# Side-chain replacements in a minibinder for cysteine-rich CPCC

The target is the cysteine-rich CPCC protein from Paenibacillus.

Target sequence: MKRLQCPCCCNFTIESKDEVVVDICDVCFWQFDVVAHAKPDINIGANHISLNQARENYKQFGVCKLQYKNMVREPLEEELPKNNIE

Starting minibinder: NLKGMNPEEREDELKLQRLRRLEQKTKFQIEMIEDDMEMILEKGIDSEEDKKLYEALAKRLIEKEELLLETQEQVRELERRRREYERARQ

Structure prediction before any mutation:
Amino acid sequence: MKRLQCPCCCNFTIESKDEVVVDICDVCFWQFDVVAHAKPDINIGANHISLNQARENYKQFGVCKLQYKNMVREPLEEELPKNNIE
Amino acid sequence: NLKGMNPEEREDELKLQRLRRLEQKTKFQIEMIEDDMEMILEKGIDSEEDKKLYEALAKRLIEKEELLLETQEQVRELERRRREYERARQ
Repeated sequence: MKRLQCPCCCNFTIESKDEVVVDICDVCFWQFDVVAHAKPDINIGANHISLNQARENYKQFGVCKLQYKNMVREPLEEELPKNNIE
Repeated sequence: NLKGMNPEEREDELKLQRLRRLEQKTKFQIEMIEDDMEMILEKGIDSEEDKKLYEALAKRLIEKEELLLETQEQVRELERRRREYERARQ
């Protein structure tokens, strides 16, 4: 199954098994949420933080929220954008 | 500290550390999925899209709960083996 790009960390970590995409990124711990993606400056949806704030947290701390700092991992080589965008 | 362990014991300790991290990670993921499902119920399931989202989350929740149980079982086995190594040193 092809993986989708996480909107927070940009790595291809989101699993697309079902008609509706539900997954939590293993690299940054962002929970996939189409509403939050459509309104990135607003705290709306399942993550309880805006997508843009999560993106800033990832840049600074390597995770969407600091409370998950010890739960995440580095991206795998096959998850990197350079290996998924032709 | 892995000092004083034979290779088999050391391998078990490293695996136990990984499993305890996986256990904690899985518990957080379960809470995140449950929270999302609760938010959907509080808002009300008003569309086929809402229903499909809720069902997908419920399926994922079951998968994570099964992983948690499997992980906890492996942790308990390795903790038992750790105690056996410790007793053998007396």

All structures and binding changes here come from a prediction model's assessment of each variant's interface, not from measurement.

## I33R

The first variant replaces I33, on the binder's first helix, with arginine. The isoleucine only grazes the target's I24 and Q31.

For the binder carrying I33R, predicted association is strongly disfavored relative to the starting design, which remains the incumbent. The model cannot place this variant on the target with confidence. Such light contacts explain little, though a long, charged side chain may be hard to accommodate beside the greasy I24.

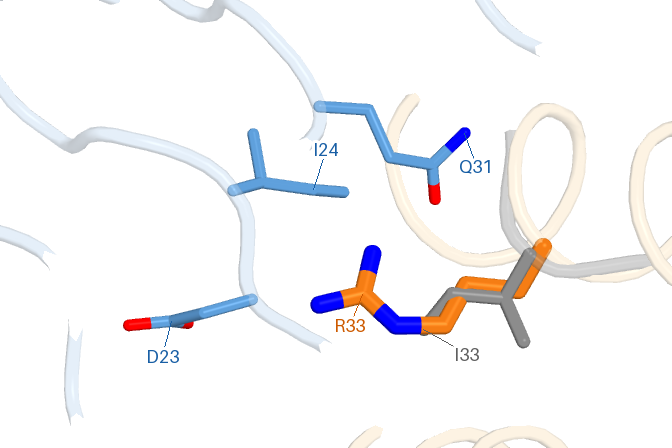
I33R laid onto the earlier design's pose near the target's D23, I24 and Q31, with the old side chain gray, the new one orange and target residues blue. In every panel, a dashed line is a polar contact in that particular model; only those that persist from model to model count as bonds in the text.

## Q29M

One turn back along the helix, the binder's Q29 rests against the target's I24 and F29. This variant exchanges it for methionine.

Following Q29M, the complex shows severely impaired predicted binding, and no reliable arrangement emerges. Methionine looks like a natural partner for hydrophobic neighbors, but it lacks glutamine's ability to donate hydrogen bonds. That polar tip may matter with the target's D26 nearby.

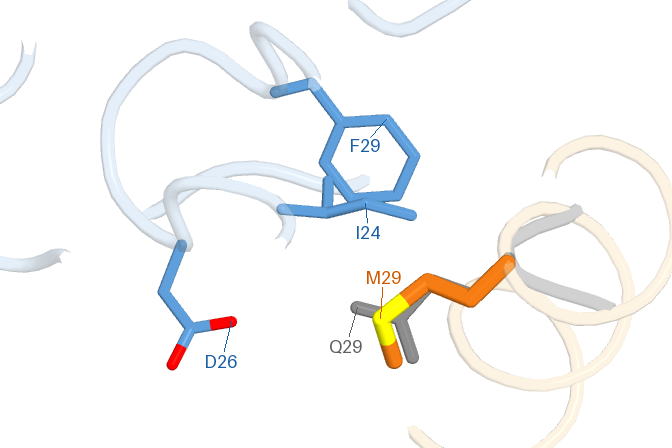
Q29M overlaid on the earlier pose, with the target's I24, D26 and F29.

## L57N

On the binder's second helix, L57 lies against the target's V22. Here it becomes asparagine.

The prediction is that L57N may render the binder far less potent at binding than the incumbent. Its position on the target becomes uncertain. Asparagine is close to leucine in size, but a valine side chain offers its amide no hydrogen bonds, so the likely cost is a lost hydrophobic contact.

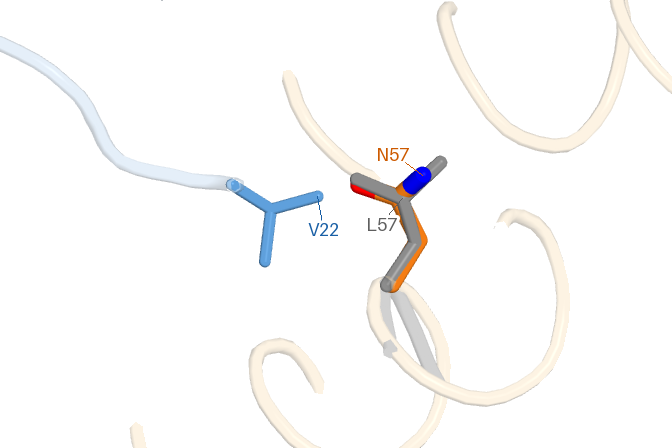
L57N overlaid on the earlier pose beside the target's V22.

## R60S

The binder's R60, also on the second helix, forms salt bridges with the target's E15 and D23 and a hydrogen bond to the backbone of V22. This replacement shortens it to serine.

The binder bearing R60S underperforms the incumbent by a wide margin in the prediction, with no trustworthy docking. Serine may be too small to keep useful contact with the target around V22.

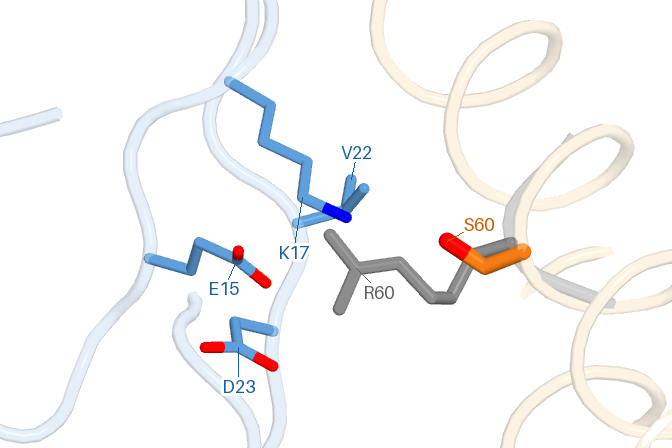
R60S overlaid on the earlier pose, with the target's E15, K17, V22 and D23.

## M32K

Here M32K is examined. The methionine, on the binder's first helix, nestles among the target's I24, F29 and Y68.

Predicted binding is greatly diminished, and the model finds no convincing fit. Lysine is similarly long and flexible, but it ends in a charge. Burying that charge among aliphatic and aromatic side chains would probably cost more than any packing could repay.

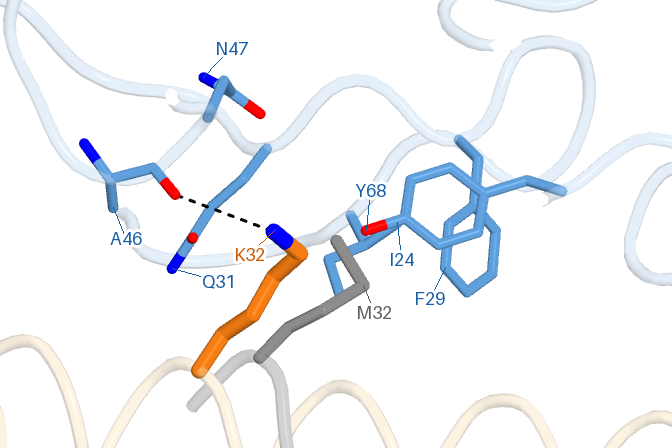
M32K with the target's I24, F29, Q31, A46, N47 and Y68.

## K59N

K59, on the binder's second helix, makes a salt bridge with the target's D18. This variant has asparagine instead.

With K59N in place, the binder roughly matches the incumbent in predicted binding, and the replacement is not kept. N59 only brushes D18, but other binder residues make new contacts: A56 touches D18, R60 forms a salt bridge with it, and E63 pairs with the target's K17. These may make up for the missing lysine.

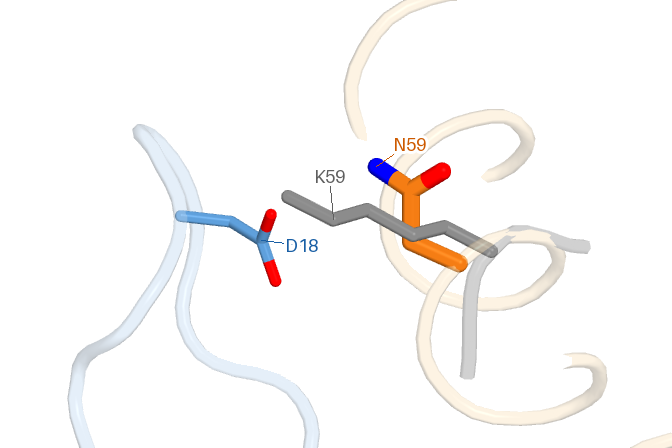
K59N beside the target's D18.

## Q24E

The binder's Q24, on the first helix, leans on the target's M71. Glutamate keeps nearly the same shape while adding a negative charge.

For the binder carrying Q24E, computed association is heavily disfavored relative to the incumbent, and the pose is no longer dependable. Charge is the likely cause. Methionine offers a carboxylate no partner, and the target is already rich in acidic residues.

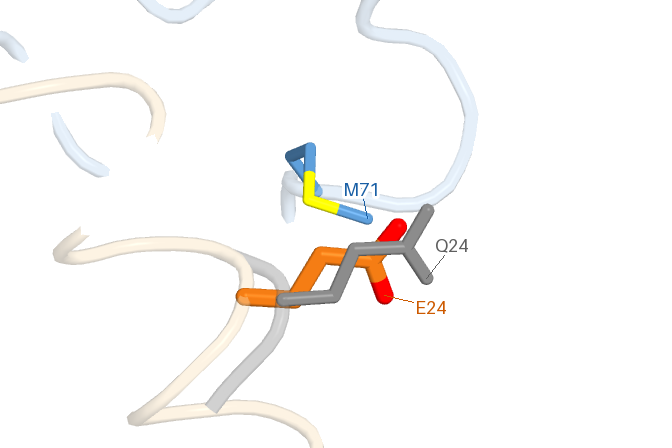
Q24E beside the target's M71.

## E63D

E63, on the binder's second helix, makes only glancing contact with the target's K17. Aspartate keeps the charge on a side chain one carbon shorter.

Following E63D, the modelled complex shows sharply impaired binding and no well-defined docking. The faint original contact does not account for so large a change. Shorter reach or aspartate's weaker preference for helices could contribute.

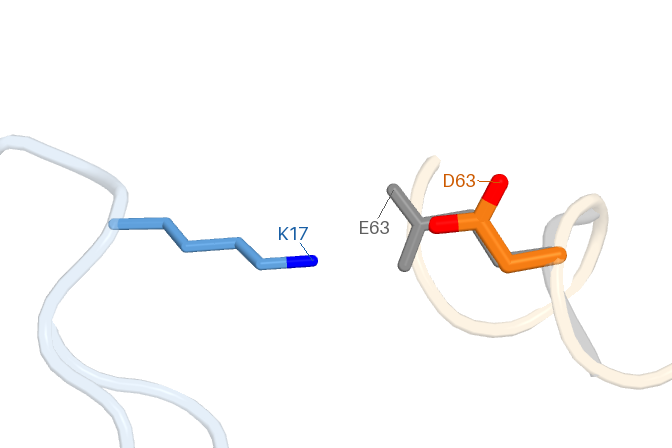
E63D overlaid on the earlier pose near the target's K17.

## R60E

This variant returns to the binder's R60, which touches the target's E15, D23 and V22 backbone, and reverses its charge with glutamate.

R60E may render the binder much less potent than the incumbent, according to the model, which cannot settle on a bound arrangement. A carboxylate here would face the acidic E15 and D23, probably turning attraction into repulsion.

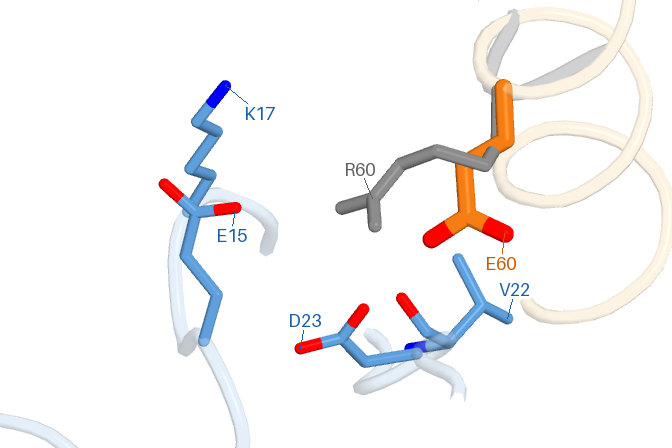
R60E overlaid on the earlier pose, with the target's E15, K17, V22 and D23.

## R60D

Aspartate, the shorter acid, now replaces the same binder arginine that bridges the target's E15 and D23.

The binder bearing R60D falls far short of the incumbent in predicted binding, again without a credible placement. Holding the negative charge closer to the helix brings no rescue, which suggests that this patch disfavors an acid of either length.

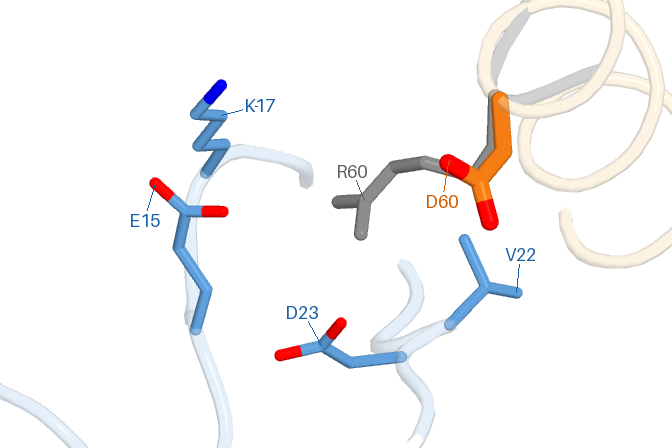
R60D overlaid on the earlier pose, with the target's E15, K17, V22 and D23.

## E63R

Next comes E63R, which puts a long, positive side chain where the binder's glutamate lightly touches the target's K17.

Computed binding is drastically diminished, and the variant's location on the target is unresolved. Repulsion from K17 is plausible. Since E63D keeps the negative charge and also fares poorly, the position may need glutamate's length as well as its charge.

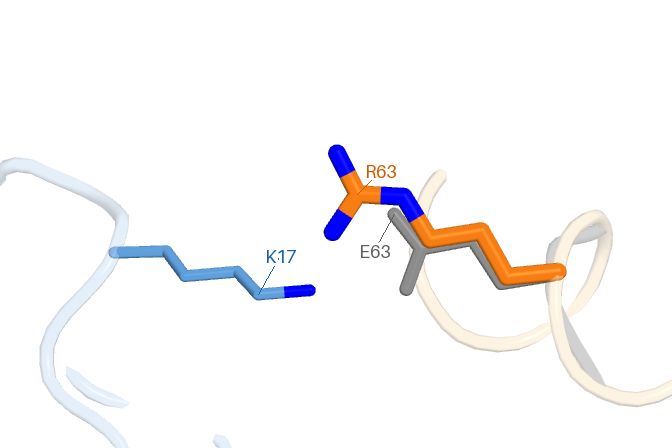
E63R overlaid on the earlier pose near the target's K17.

## K25P

K25, on the binder's first helix, forms a salt bridge with the target's D26 and lies against F29 and M71. The replacement is proline, a residue that often disrupts helices.

With K25P in place, the binder outperforms the incumbent in predicted binding and becomes the new incumbent.

P25 gives up the salt bridge but stays against F29 and M71, while the binder's Q29 now hydrogen-bonds to D26. On the second helix, A56 reaches the target's V20, and E63 sits close to the like-charged E15. The binder also loses the hydrogen bond from D35 to the target's H48 and the contact of D36 with A46.

Proline's compact, nonpolar ring may suit the surface of F29 and M71, with Q29 taking over as the partner for D26. With so many contacts shifting, the cause remains uncertain.

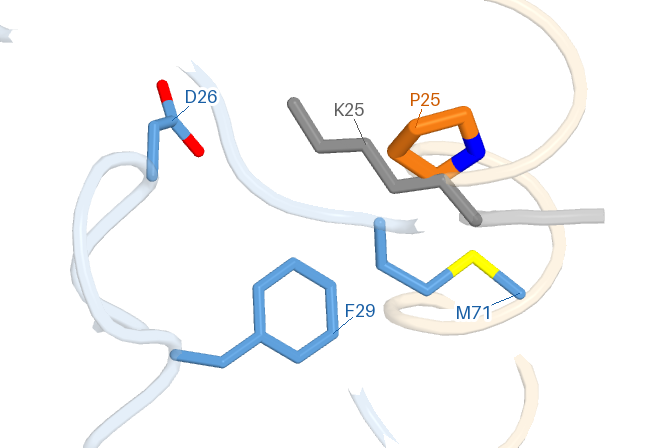
K25P with the target's D26, F29 and M71.

## E63K

In the incumbent, which now carries P25, E63 forms a salt bridge with the target's K17 and lies near E15. This variant changes it to lysine.

For the binder carrying E63K, predicted association is strongly disfavored relative to the incumbent, with no secure binding geometry. Lysine might have complemented E15, but it cannot pair with K17 and may repel it. Together with E63D and E63R, this points to a preference for glutamate specifically.

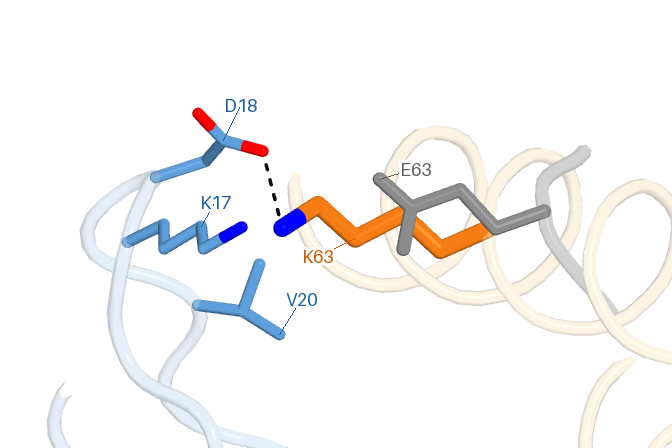
E63K with the target's K17, D18 and V20.

## A56M

A56, on the binder's second helix, fits against the target's V20 and V22. Methionine puts a much larger hydrophobic side chain there.

Following A56M, the complex shows greatly impaired predicted binding, and the model loses confidence in how the partners meet. The chemistry suits valines, so size is the likelier problem. Where an alanine already makes contact, extra bulk may push the helix away.

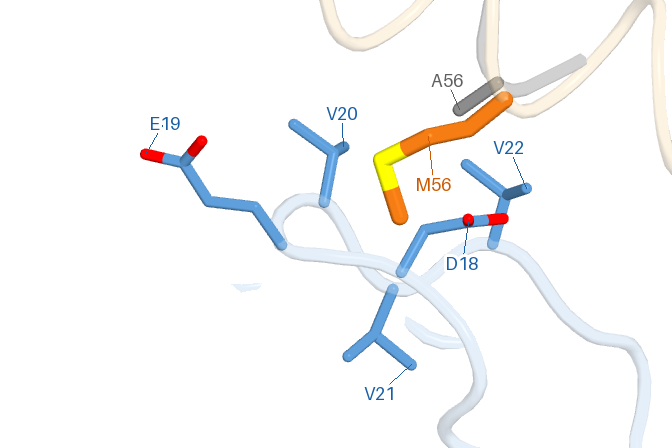
A56M overlaid on the earlier pose, with the target's D18, E19, V20, V21 and V22.

## D36H

The binder's D36, on the first helix, only skims the target's Q31 and A46 in the incumbent. Here it becomes histidine.

The model suggests that D36H may render the binder more potent than the incumbent, so it is carried forward alongside K25P.

H36 hydrogen-bonds to Q31 and sits against both Q31 and A46. The binder's D35 regains its hydrogen bond to the target's H48, M39 also contacts H48, and E63 is no longer close to E15. Histidine's ring offers both a flat packing surface and polar nitrogens, which plausibly suits this mixed patch. Removing a negative charge near an acidic target may also help.

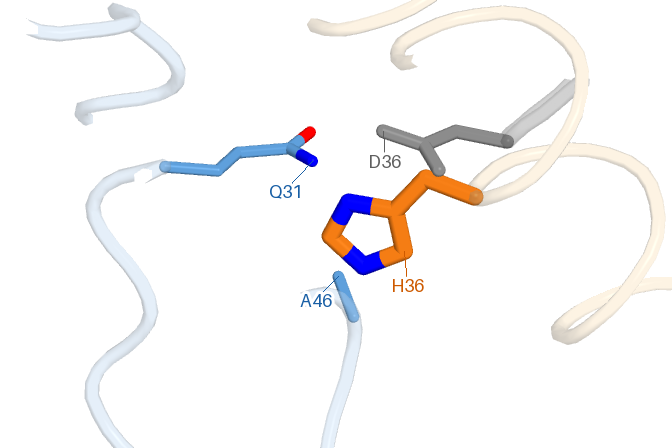
D36H with the target's Q31 and A46.

## R60N

In the incumbent, the binder's R60 still forms salt bridges with the target's E15 and D23, rests against V22 and lies near the like-charged K17. This variant tries asparagine.

The binder bearing R60N performs about like the incumbent in the prediction, and the replacement is not adopted.

N60 loses the salt bridges but keeps contact with V22, and the binder's I33 settles against the target's I24. A positive charge is therefore not essential here, at least in this design. Asparagine may succeed where serine and the acids do not by reaching V22 without bringing a negative charge. Those variants lacked P25 and H36, however, so the comparison is imperfect.

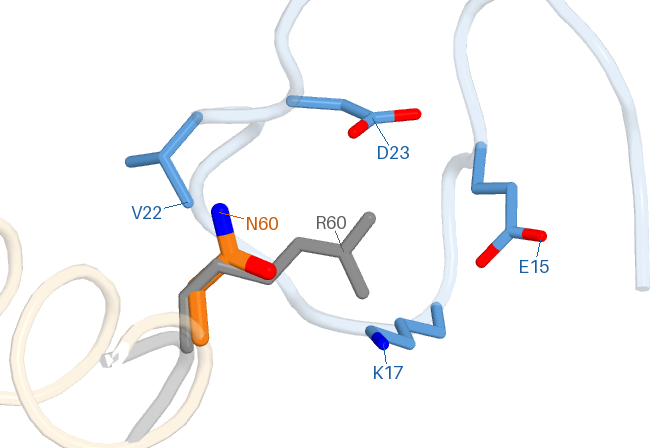
R60N with the target's E15, K17, V22 and D23.

## The resulting design

The best design carries K25P and D36H. Its predicted binding is far better than that of the starting minibinder, and its interface is modelled with confidence.

Final sequence: NLKGMNPEEREDELKLQRLRRLEQPTKFQIEMIEDHMEMILEKGIDSEEDKKLYEALAKRLIEKEELLLETQEQVRELERRRREYERARQ

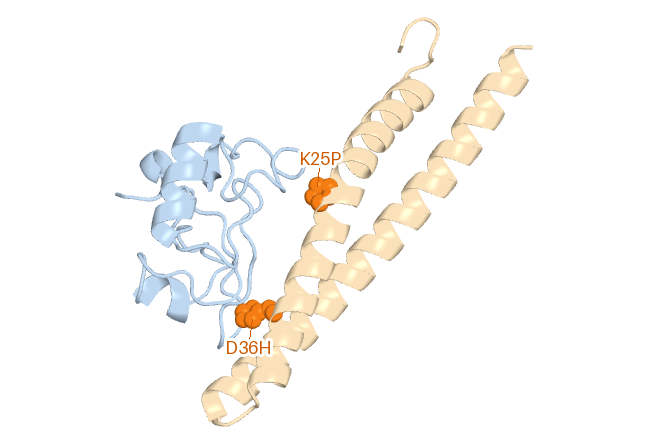
The whole final complex, with the target pale blue, the binder pale orange and the side chains that differ from the start as orange spheres.

## What this target wants from a binder

The predictions favor two helices laid against the target's loops. The first covers a hydrophobic patch made of the target's I24, F29, Y68 and M71, using the binder's Q24, P25, F28, Q29 and M32. This region prefers uncharged side chains: proline over lysine at 25, methionine over lysine at 32, and glutamine over glutamate at 24. Position 29 does better with glutamine, which can hydrogen-bond to the target's D26, than with methionine. F28 is part of this contact but was not varied.

Farther along that helix, the predictions favor isoleucine over arginine at 33, and histidine at 36 to meet the target's Q31 and A46. The binder's D35 and M39, both untested, engage the target's H48.

On the second helix, a small alanine at 56 and a hydrophobic leucine at 57 suit the target's V20 and V22. Glutamate is preferred at 63, opposite the target's K17. Position 60 accepts arginine or, in the final design, asparagine, and the salt bridge from binder K59 to target D18 appears dispensable in the starting design.

The predictions argue against new charges beside the hydrophobic patch, bulk at 56, a polar residue at 57, serine or an acid at 60, and a shorter or positive side chain at 63.